The target was an OmpA-like domain-containing protein from Pseudomonadota.

Target sequence: MVLIGFTDAQGARAANVTLSQQRAQIIADELRRRGVQVQSVMGLGPDLPVTSNDTEEGRDKNRRVEVWLRQRL

Starting nanobody, numbered sequentially rather than by an antibody scheme: QVQLQESGGGLVQAGDSLRLSCTTSGSTSSIFLTGWFRQAPGEEREFGASITSRGSTNYADSVKGRFTISRDNAKNTVYLQMNSLKAEDTAVYYCAAFLRGSGGSGFSLFYWGQGTQVTVSS

Predicted starting complex, target first:
Amino acid sequence: MVLIGFTDAQGARAANVTLSQQRAQIIADELRRRGVQVQSVMGLGPDLPVTSNDTEEGRDKNRRVEVWLRQRL
Amino acid sequence: QVQLQESGGGLVQAGDSLRLSCTTSGSTSSIFLTGWFRQAPGEEREFGASITSRGSTNYADSVKGRFTISRDNAKNTVYLQMNSLKAEDTAVYYCAAFLRGSGGSGFSLFYWGQGTQVTVSS
């Protein structure tokens, strides 16, 4: 699996990319400690929002870590 | 189904440049993110660079300023221009394509390429 971290659009982009990377890394470290194979981690900051950043509800949904699975044939 | 093919790897000297290509085929219209990752022996697969379908780019700190990711949609190809190569850039470089499924339920899926070797001698 690959973990991808995200933020909402508040604050500086560079800081958000760093924060999203760190959040994903914390989860990856815990999964690896439990024997789950995590192949890689990345942070995309405020990129690729799942909903509007104009409301707190939307910002909360955008503050996330996504699990991506390797596609089997 | 998506297939990825990397090319452009090789043996070069420190300070040289290389351009890697990742050509995608199959159901390419659902690709929303393409990335380059690298893996040295005994190491984790490390993020290098990514480009979104909207053209936004991100780079790992270790390659920022030296590597440039770009895309040619007409050719279904993502490039990684690697300048000022160092011995620590030696790795197998993997392209990855990330697809967003319809409906938004369950897990999102991605594909690895087979990898292309880059070796930088000092």
């Amino acid at each position: 699996m690959v973990l991808i971290g995200f933020t909402d659009a508040q604050g500086a982009r560079a800081a958000n990319v760093t924060l999203s990377q760190q959040r994903a890394q914390i989860i990856a470290d815990e999964l690896r400690r439990r024997g789950v194979q995590v192949q890689s981690v990345m942070g995309l900051g405020p990129d690729l929002p799942v909903t509007s950043n104009d409301t707190e509800e939307g910002r909360d949904k955008n503050r996330r870590v996504e699990v991506w699975l390797r596609q089997r044939l | 189904q998506v297939q990825l093919q990397e090319s452009g790897g090789g043996l070069v000297q420190a300070g040289d440049s290389l351009r890697l290509s990742c050509t995608t085929s199959g159901s390419t219209s659902s690709i929303f993110l393409t990335g380059w990752f690298r893996q040295a022996p005994g190491e984790e697969r490390e993020f290098g660079a990514s480009i979104t379908s909207r053209g936004s780019t991100n780079y790992a700190d270790s390659v920022k300023g030296r590597f440039t990711i770009s895309r040619d949609n007409a050719k279904n190809t993502v490039y990684l221009q690697m300048n000022s190569l160092k011995a620590e850039d030696t790795a197998v470089y993997y392209c990855a394509a990330f697809l967003r499924g319809s409906g938004g339920s369950g897990f999102s899926l991605f594909y690895w390429g087979q990898g292309t070797q880059v070796t930088v001698s000092s």

Every structure and binding outcome described here was computed, not measured.

The first variant put tyrosine in place of the binder's Thr52, in CDR2, and was expected to lower affinity sharply. Threonine had rested against the target's Leu48, whereas the variant could not be docked with confidence. The large ring may not have fitted there.

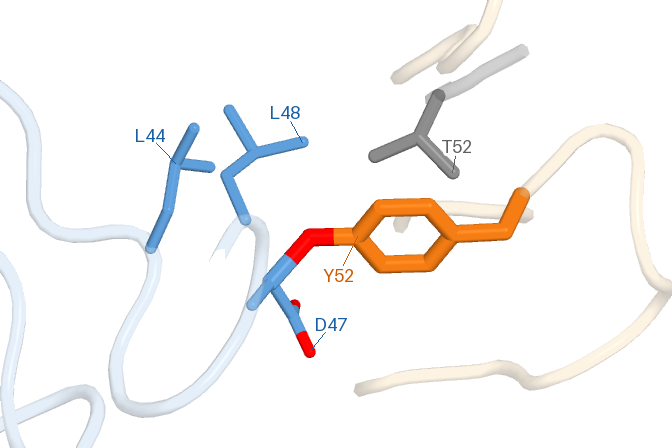
Tyrosine in place of Thr52 near the target's Leu44, Asp47 and Leu48, with the old side chain gray, the new one orange and target residues blue. Each close-up shows one of several predicted models, with close polar atoms joined by dashes; only those that persist from model to model count as bonds in the text.

With valine in place of Phe110, in the binder's CDR3, predicted recognition was essentially intact. Phenylalanine had touched the target's Met1, Val2, Trp68, Leu69 and Arg70. Valine reached only Val2 and Arg70 but kept the backbone hydrogen bonds to Leu69 and Gln71. The starting design remained the current lead.

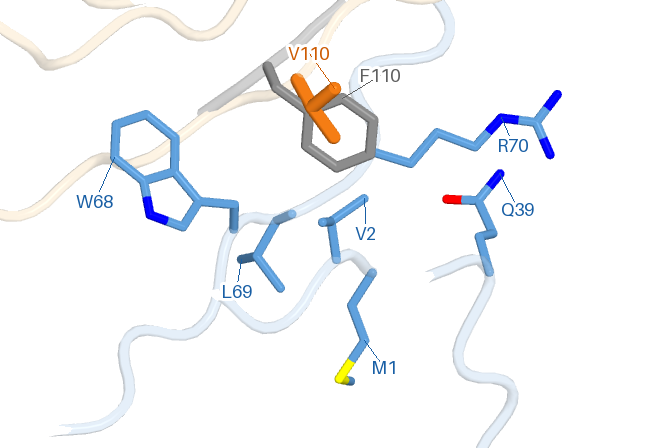
Valine in place of Phe110, with the target's Met1, Val2, Trp68, Leu69 and Arg70.

The binder bearing tyrosine in place of Phe98, also in CDR3, was predicted to engage the target far less tightly than the current lead. Phenylalanine had lain on a hydrophobic patch of target strand residues, Val2, Ile4 and Trp68, and tyrosine gave no reliable complex. Burying a hydroxyl among nonpolar groups was probably costly.

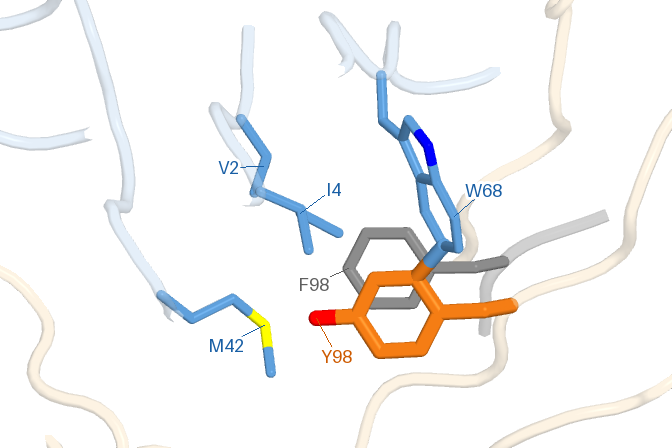
Tyrosine in place of Phe98, with the target's Val2, Ile4, Met42 and Trp68.

The modelled interaction benefited from arginine in place of the binder's Ser108, in CDR3. Arginine kept serine's contact with the target's Trp68 and its backbone hydrogen bond to Leu69, and also reached Glu66, lying against it and forming a salt bridge. A long, positive side chain plausibly suited this aromatic and acidic surface. This variant became the current lead.

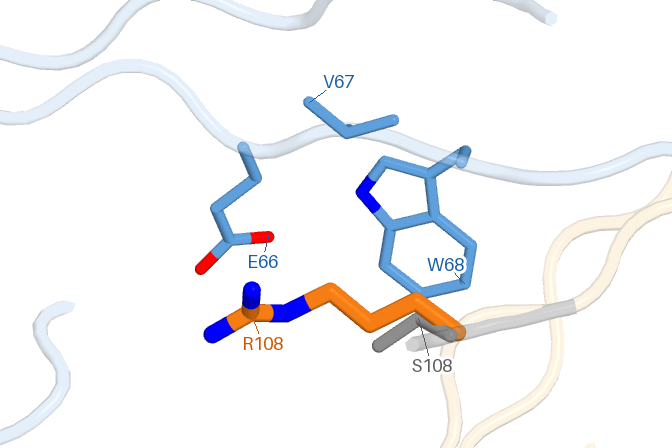
Arginine in place of Ser108, with the target's Glu66, Val67 and Trp68.

Predicted affinity was severely compromised by tryptophan in place of Ser56, tyrosine in place of Thr57 and isoleucine in place of Arg108. The binder's Ser56 had hydrogen-bonded to the target's Arg13 and Asp47, Thr57 through its backbone to Arg13, and Arg108 had paired with Glu66. No trustworthy arrangement emerged, and the blame could not be assigned to one edit.

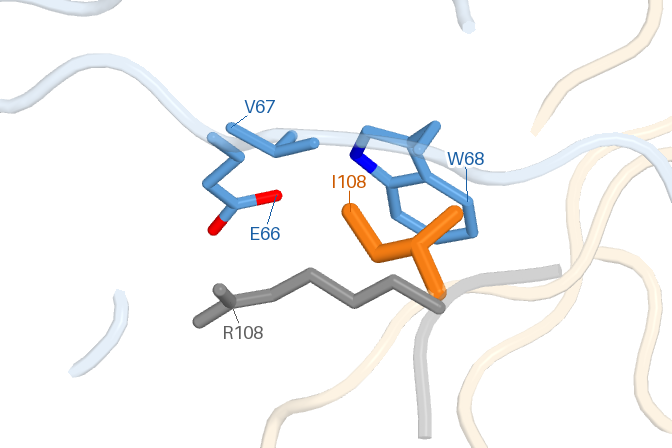
Isoleucine in place of Arg108, overlaid on the earlier design's pose, with the target's Glu66, Val67 and Trp68.

Aspartate in place of the binder's Phe98 was expected to weaken binding greatly. The ring's packing on the target's Val2, Ile4 and Trp68 gave way to an uncertain placement of the whole binder. A small, charged side chain presumably suited this greasy patch poorly.

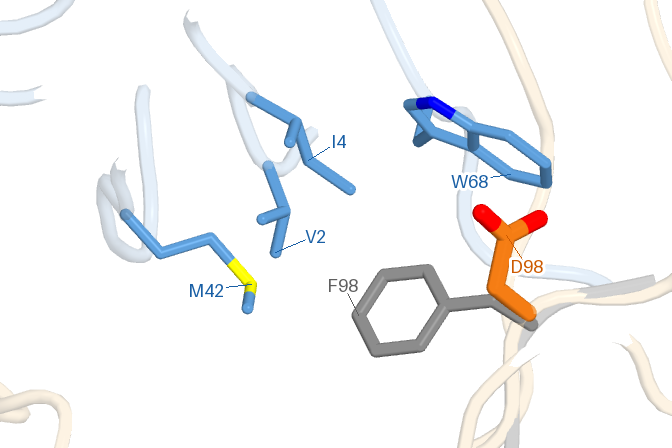
Aspartate in place of Phe98, overlaid on the earlier design's pose, with the target's Val2, Ile4, Met42 and Trp68.

In the variant with tryptophan in place of Ser53, alanine in place of Arg108 and asparagine in place of Leu109, computed recognition was about the same. Position 53, previously without a steady contact, now grazed the target's Leu48. Alanine lost Glu66 but kept Trp68 and the backbone bond to Leu69, while asparagine traded leucine's packing on Gln71 for glancing contacts. The binder's Arg100 also no longer sat near the like-charged target Arg64, so gains and losses may have cancelled. The current lead stood.

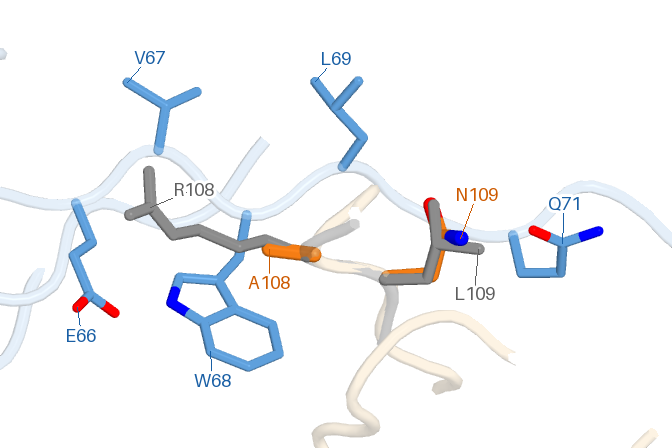
Alanine in place of Arg108 and asparagine in place of Leu109, with the target's Glu66, Trp68, Leu69 and Gln71.

Tyrosine in place of Phe98, now in the binder carrying Arg108, was predicted to bind far less tightly than the current lead. Again no dependable model replaced the packing on the target's Val2, Ile4 and Trp68, reinforcing the inference that this patch disfavored polar groups.

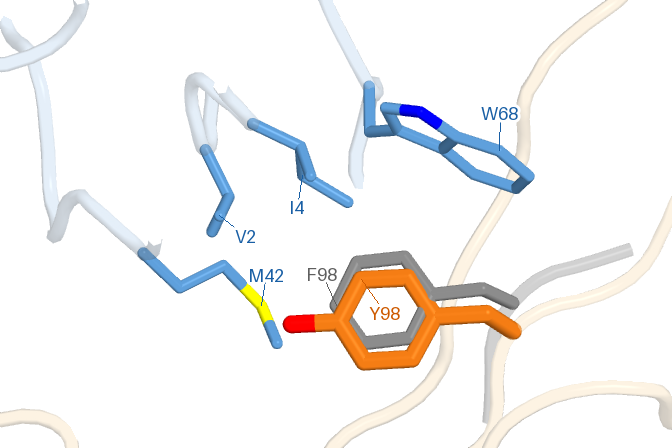
Tyrosine in place of Phe98, with the target's Val2, Ile4, Met42 and Trp68.

The modelled interaction was essentially unaffected by lysine in place of the binder's Arg100, in CDR3. Arginine had formed a salt bridge with the target's Glu66 while lying near the positive Arg64, and lysine made no lasting contact. Losing an attraction and a repulsion together may have evened out. Arginine was retained.

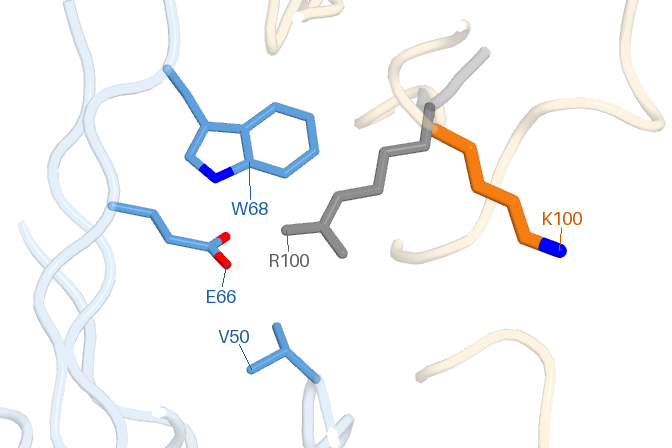
Lysine in place of Arg100, with the target's Val50, Glu66 and Trp68.

Predicted affinity was practically unaltered by asparagine in place of the binder's Leu109 alone. Both side chains lay against the target's Gln71, and the amide added a hydrogen bond to it. That bond perhaps only repaid the cost of shedding water, and leucine stayed.

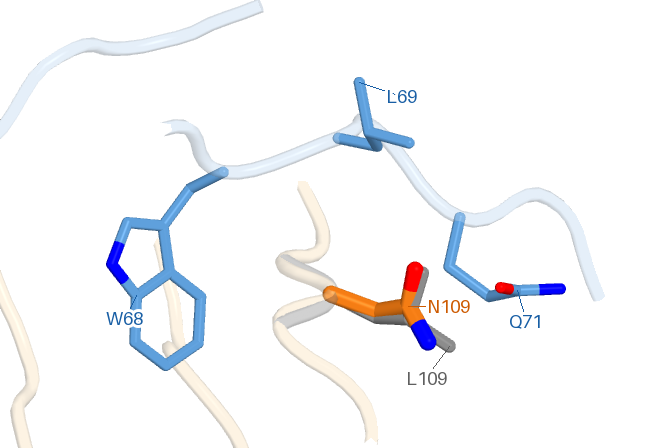
Asparagine in place of Leu109, with the target's Trp68, Leu69 and Gln71.

Lysine in place of the binder's Arg108 was expected to leave affinity roughly intact. It still packed against the target's Glu66 and Trp68 and kept the backbone bond to Leu69, but lacked the salt bridge. Together with the alanine-containing variant, this suggested that the bridge was dispensable and could not alone explain arginine's advantage over serine. The current lead kept arginine.

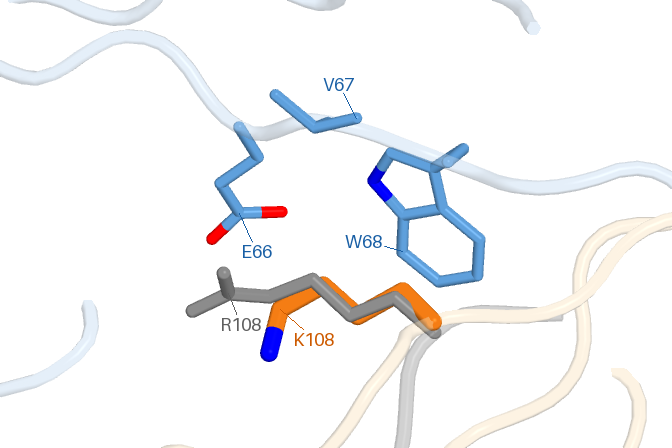
Lysine in place of Arg108, with the target's Glu66, Val67 and Trp68.

With asparagine in place of Ser50, proline in place of Leu99 and tyrosine in place of Arg108, predicted recognition was poorer. Before and after, position 50 only brushed the target's Met42 and Leu44, and position 99 its Trp68. Tyrosine kept the packing on Glu66 and Trp68, lost the salt bridge and added a backbone bond to Val67. Despite some new packing on Met42 and Val67, hydrogen bonds vanished from the binder's Arg45 to the target's Ser40 and from its Ser56 to the target's Arg13 and Asp47. The binder may have shifted, though no single edit could be held responsible.

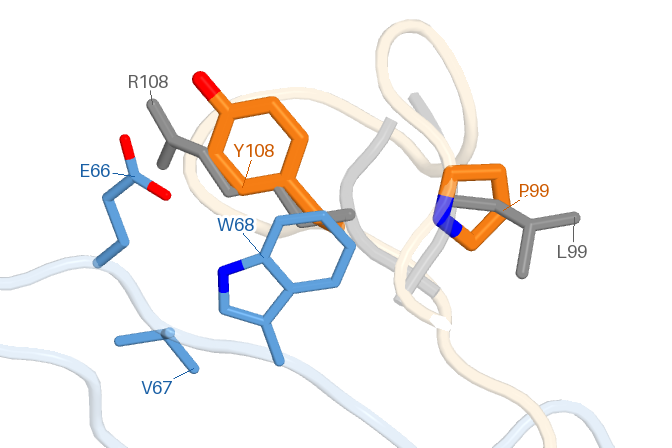
Tyrosine in place of Arg108 and proline in place of Leu99, with the target's Glu66, Val67 and Trp68.

The binder bearing asparagine in place of Tyr111, in CDR3, was predicted to engage the target more tightly than the current lead. Asparagine preserved tyrosine's packing on the target's Gln71 and added a hydrogen bond to Arg70. The binder's own Val2 gained a backbone bond to Gln71, while its Trp112 lost a hydrogen bond to the target's Gln39. A compact amide seemed to suit this polar end of the target, and the variant became the current lead.

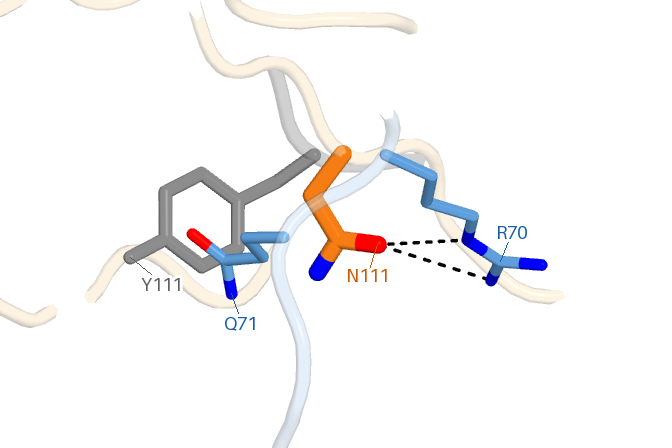
Asparagine in place of Tyr111, with the target's Arg70 and Gln71.

The modelled interaction suffered heavily with arginine in place of Phe98, leucine in place of Phe110 and tyrosine in place of Asn111. The two binder rings had covered the hydrophobic surface around the target's Val2 and Trp68, and asparagine had bonded to Arg70. The variant had no convincing binding mode. Given the earlier edits at 98, a charge there was a likely culprit, but it was not tested alone.

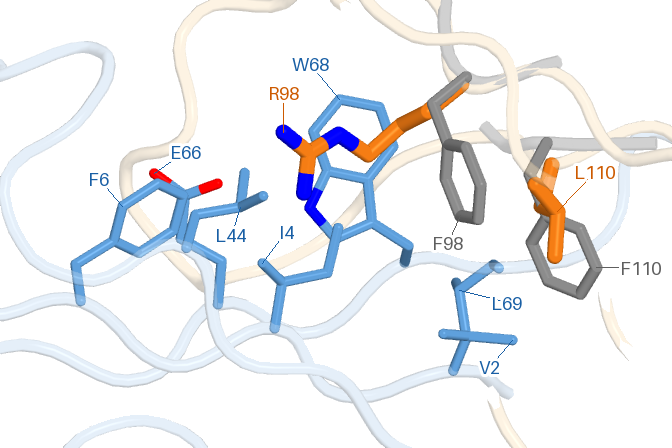
Leucine in place of Phe110 and arginine in place of Phe98, overlaid on the earlier design's pose, with the target's Val2, Ile4, Trp68 and Leu69.

Predicted affinity was compromised by isoleucine in place of the binder's Phe110. It held the backbone bonds and the contacts with the target's Val2, Trp68 and Leu69, but lost Met1 and Arg70. The hydrogen bonds gained with Asn111 disappeared, as did Leu109's packing on the target's Leu69, while the bond to Gln39 returned. Lost packing alone did not explain the result, since the smaller valine had been tolerated. The ring may have mattered more once Asn111 was its neighbor.

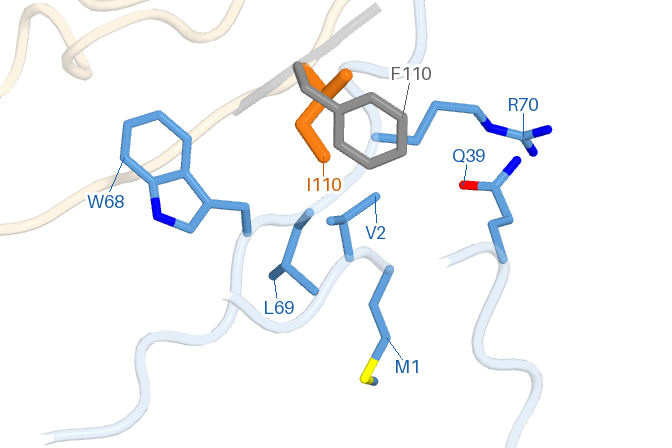
Isoleucine in place of Phe110, with the target's Met1, Val2, Trp68, Leu69 and Arg70.

Tryptophan in place of Leu33, tyrosine in place of Ser50 and glycine in place of Ser56 were together expected to raise affinity greatly. In CDR1, leucine had touched the target's Met42 and Leu44, whereas tryptophan lay on Ile4 and Leu48. In CDR2, tyrosine replaced serine's slight contacts with packing on the target's Leu44, Asp47 and Leu48 and a hydrogen bond to Asp47. Glycine gave up serine's bonds to Arg13 and Asp47. The binder's framework residues Phe37 and Phe47 gained contact with the target's Met42 and Leu44, respectively, while its Phe32 left Trp68 and its Asn58 lost a bond to Arg13. Broader hydrophobic coverage probably outweighed the lost polar contacts, although the credit could not be divided among the edits. This variant became the current lead.

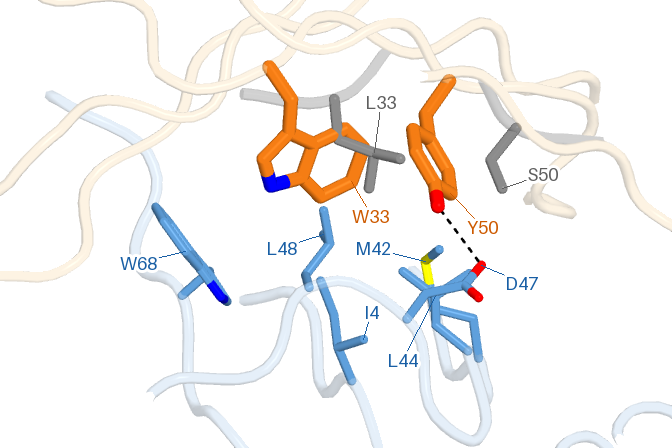
Tryptophan in place of Leu33 and tyrosine in place of Ser50, with the target's Ile4, Met42, Leu44, Asp47 and Leu48.

That design was the best overall, carrying Trp33, Tyr50, Gly56, Arg108 and Asn111. Its interface was modelled confidently, and it was predicted to bind far better than the starting nanobody.

Final sequence: QVQLQESGGGLVQAGDSLRLSCTTSGSTSSIFWTGWFRQAPGEEREFGAYITSRGGTNYADSVKGRFTISRDNAKNTVYLQMNSLKAEDTAVYYCAAFLRGSGGSGFRLFNWGQGTQVTVSS

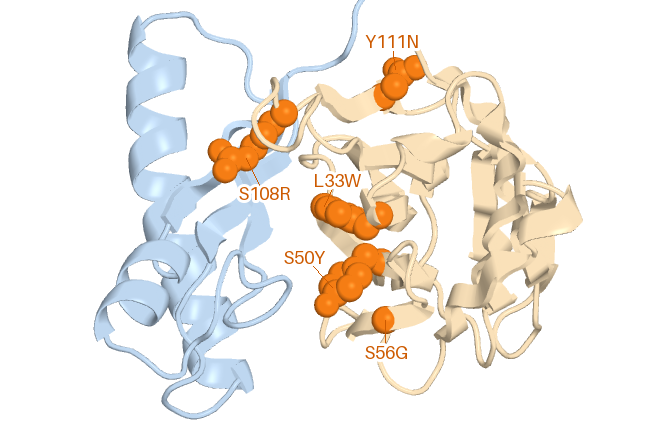
The final complex, with the target pale blue, the binder pale orange and side chains that differ from the start as orange spheres.

Overall, the predictions favored phenylalanine at binder position 98, covering the target's Val2, Ile4 and Trp68. They favored a CDR3 backbone paired with the target's Leu69 and Gln71, carrying arginine or lysine at 108 beside Glu66 and Trp68, phenylalanine as the safest choice at 110, and a small amide at 111 for Arg70. Aromatics at 33 and 50, tested only as a set with Gly56, suited the surface formed by the target's Ile4, Leu44, Asp47 and Leu48. The binder's framework also contributed, with Phe37 and Phe47 on the target's Met42, Glu44 paired with its Arg32, and Trp112 against its Val2, Gln39 and Arg70. Binder positions 100 and 109 tolerated the edits tried. The predictions argued against polar or charged side chains at 98, tyrosine at 52, and isoleucine at 110 alongside Asn111.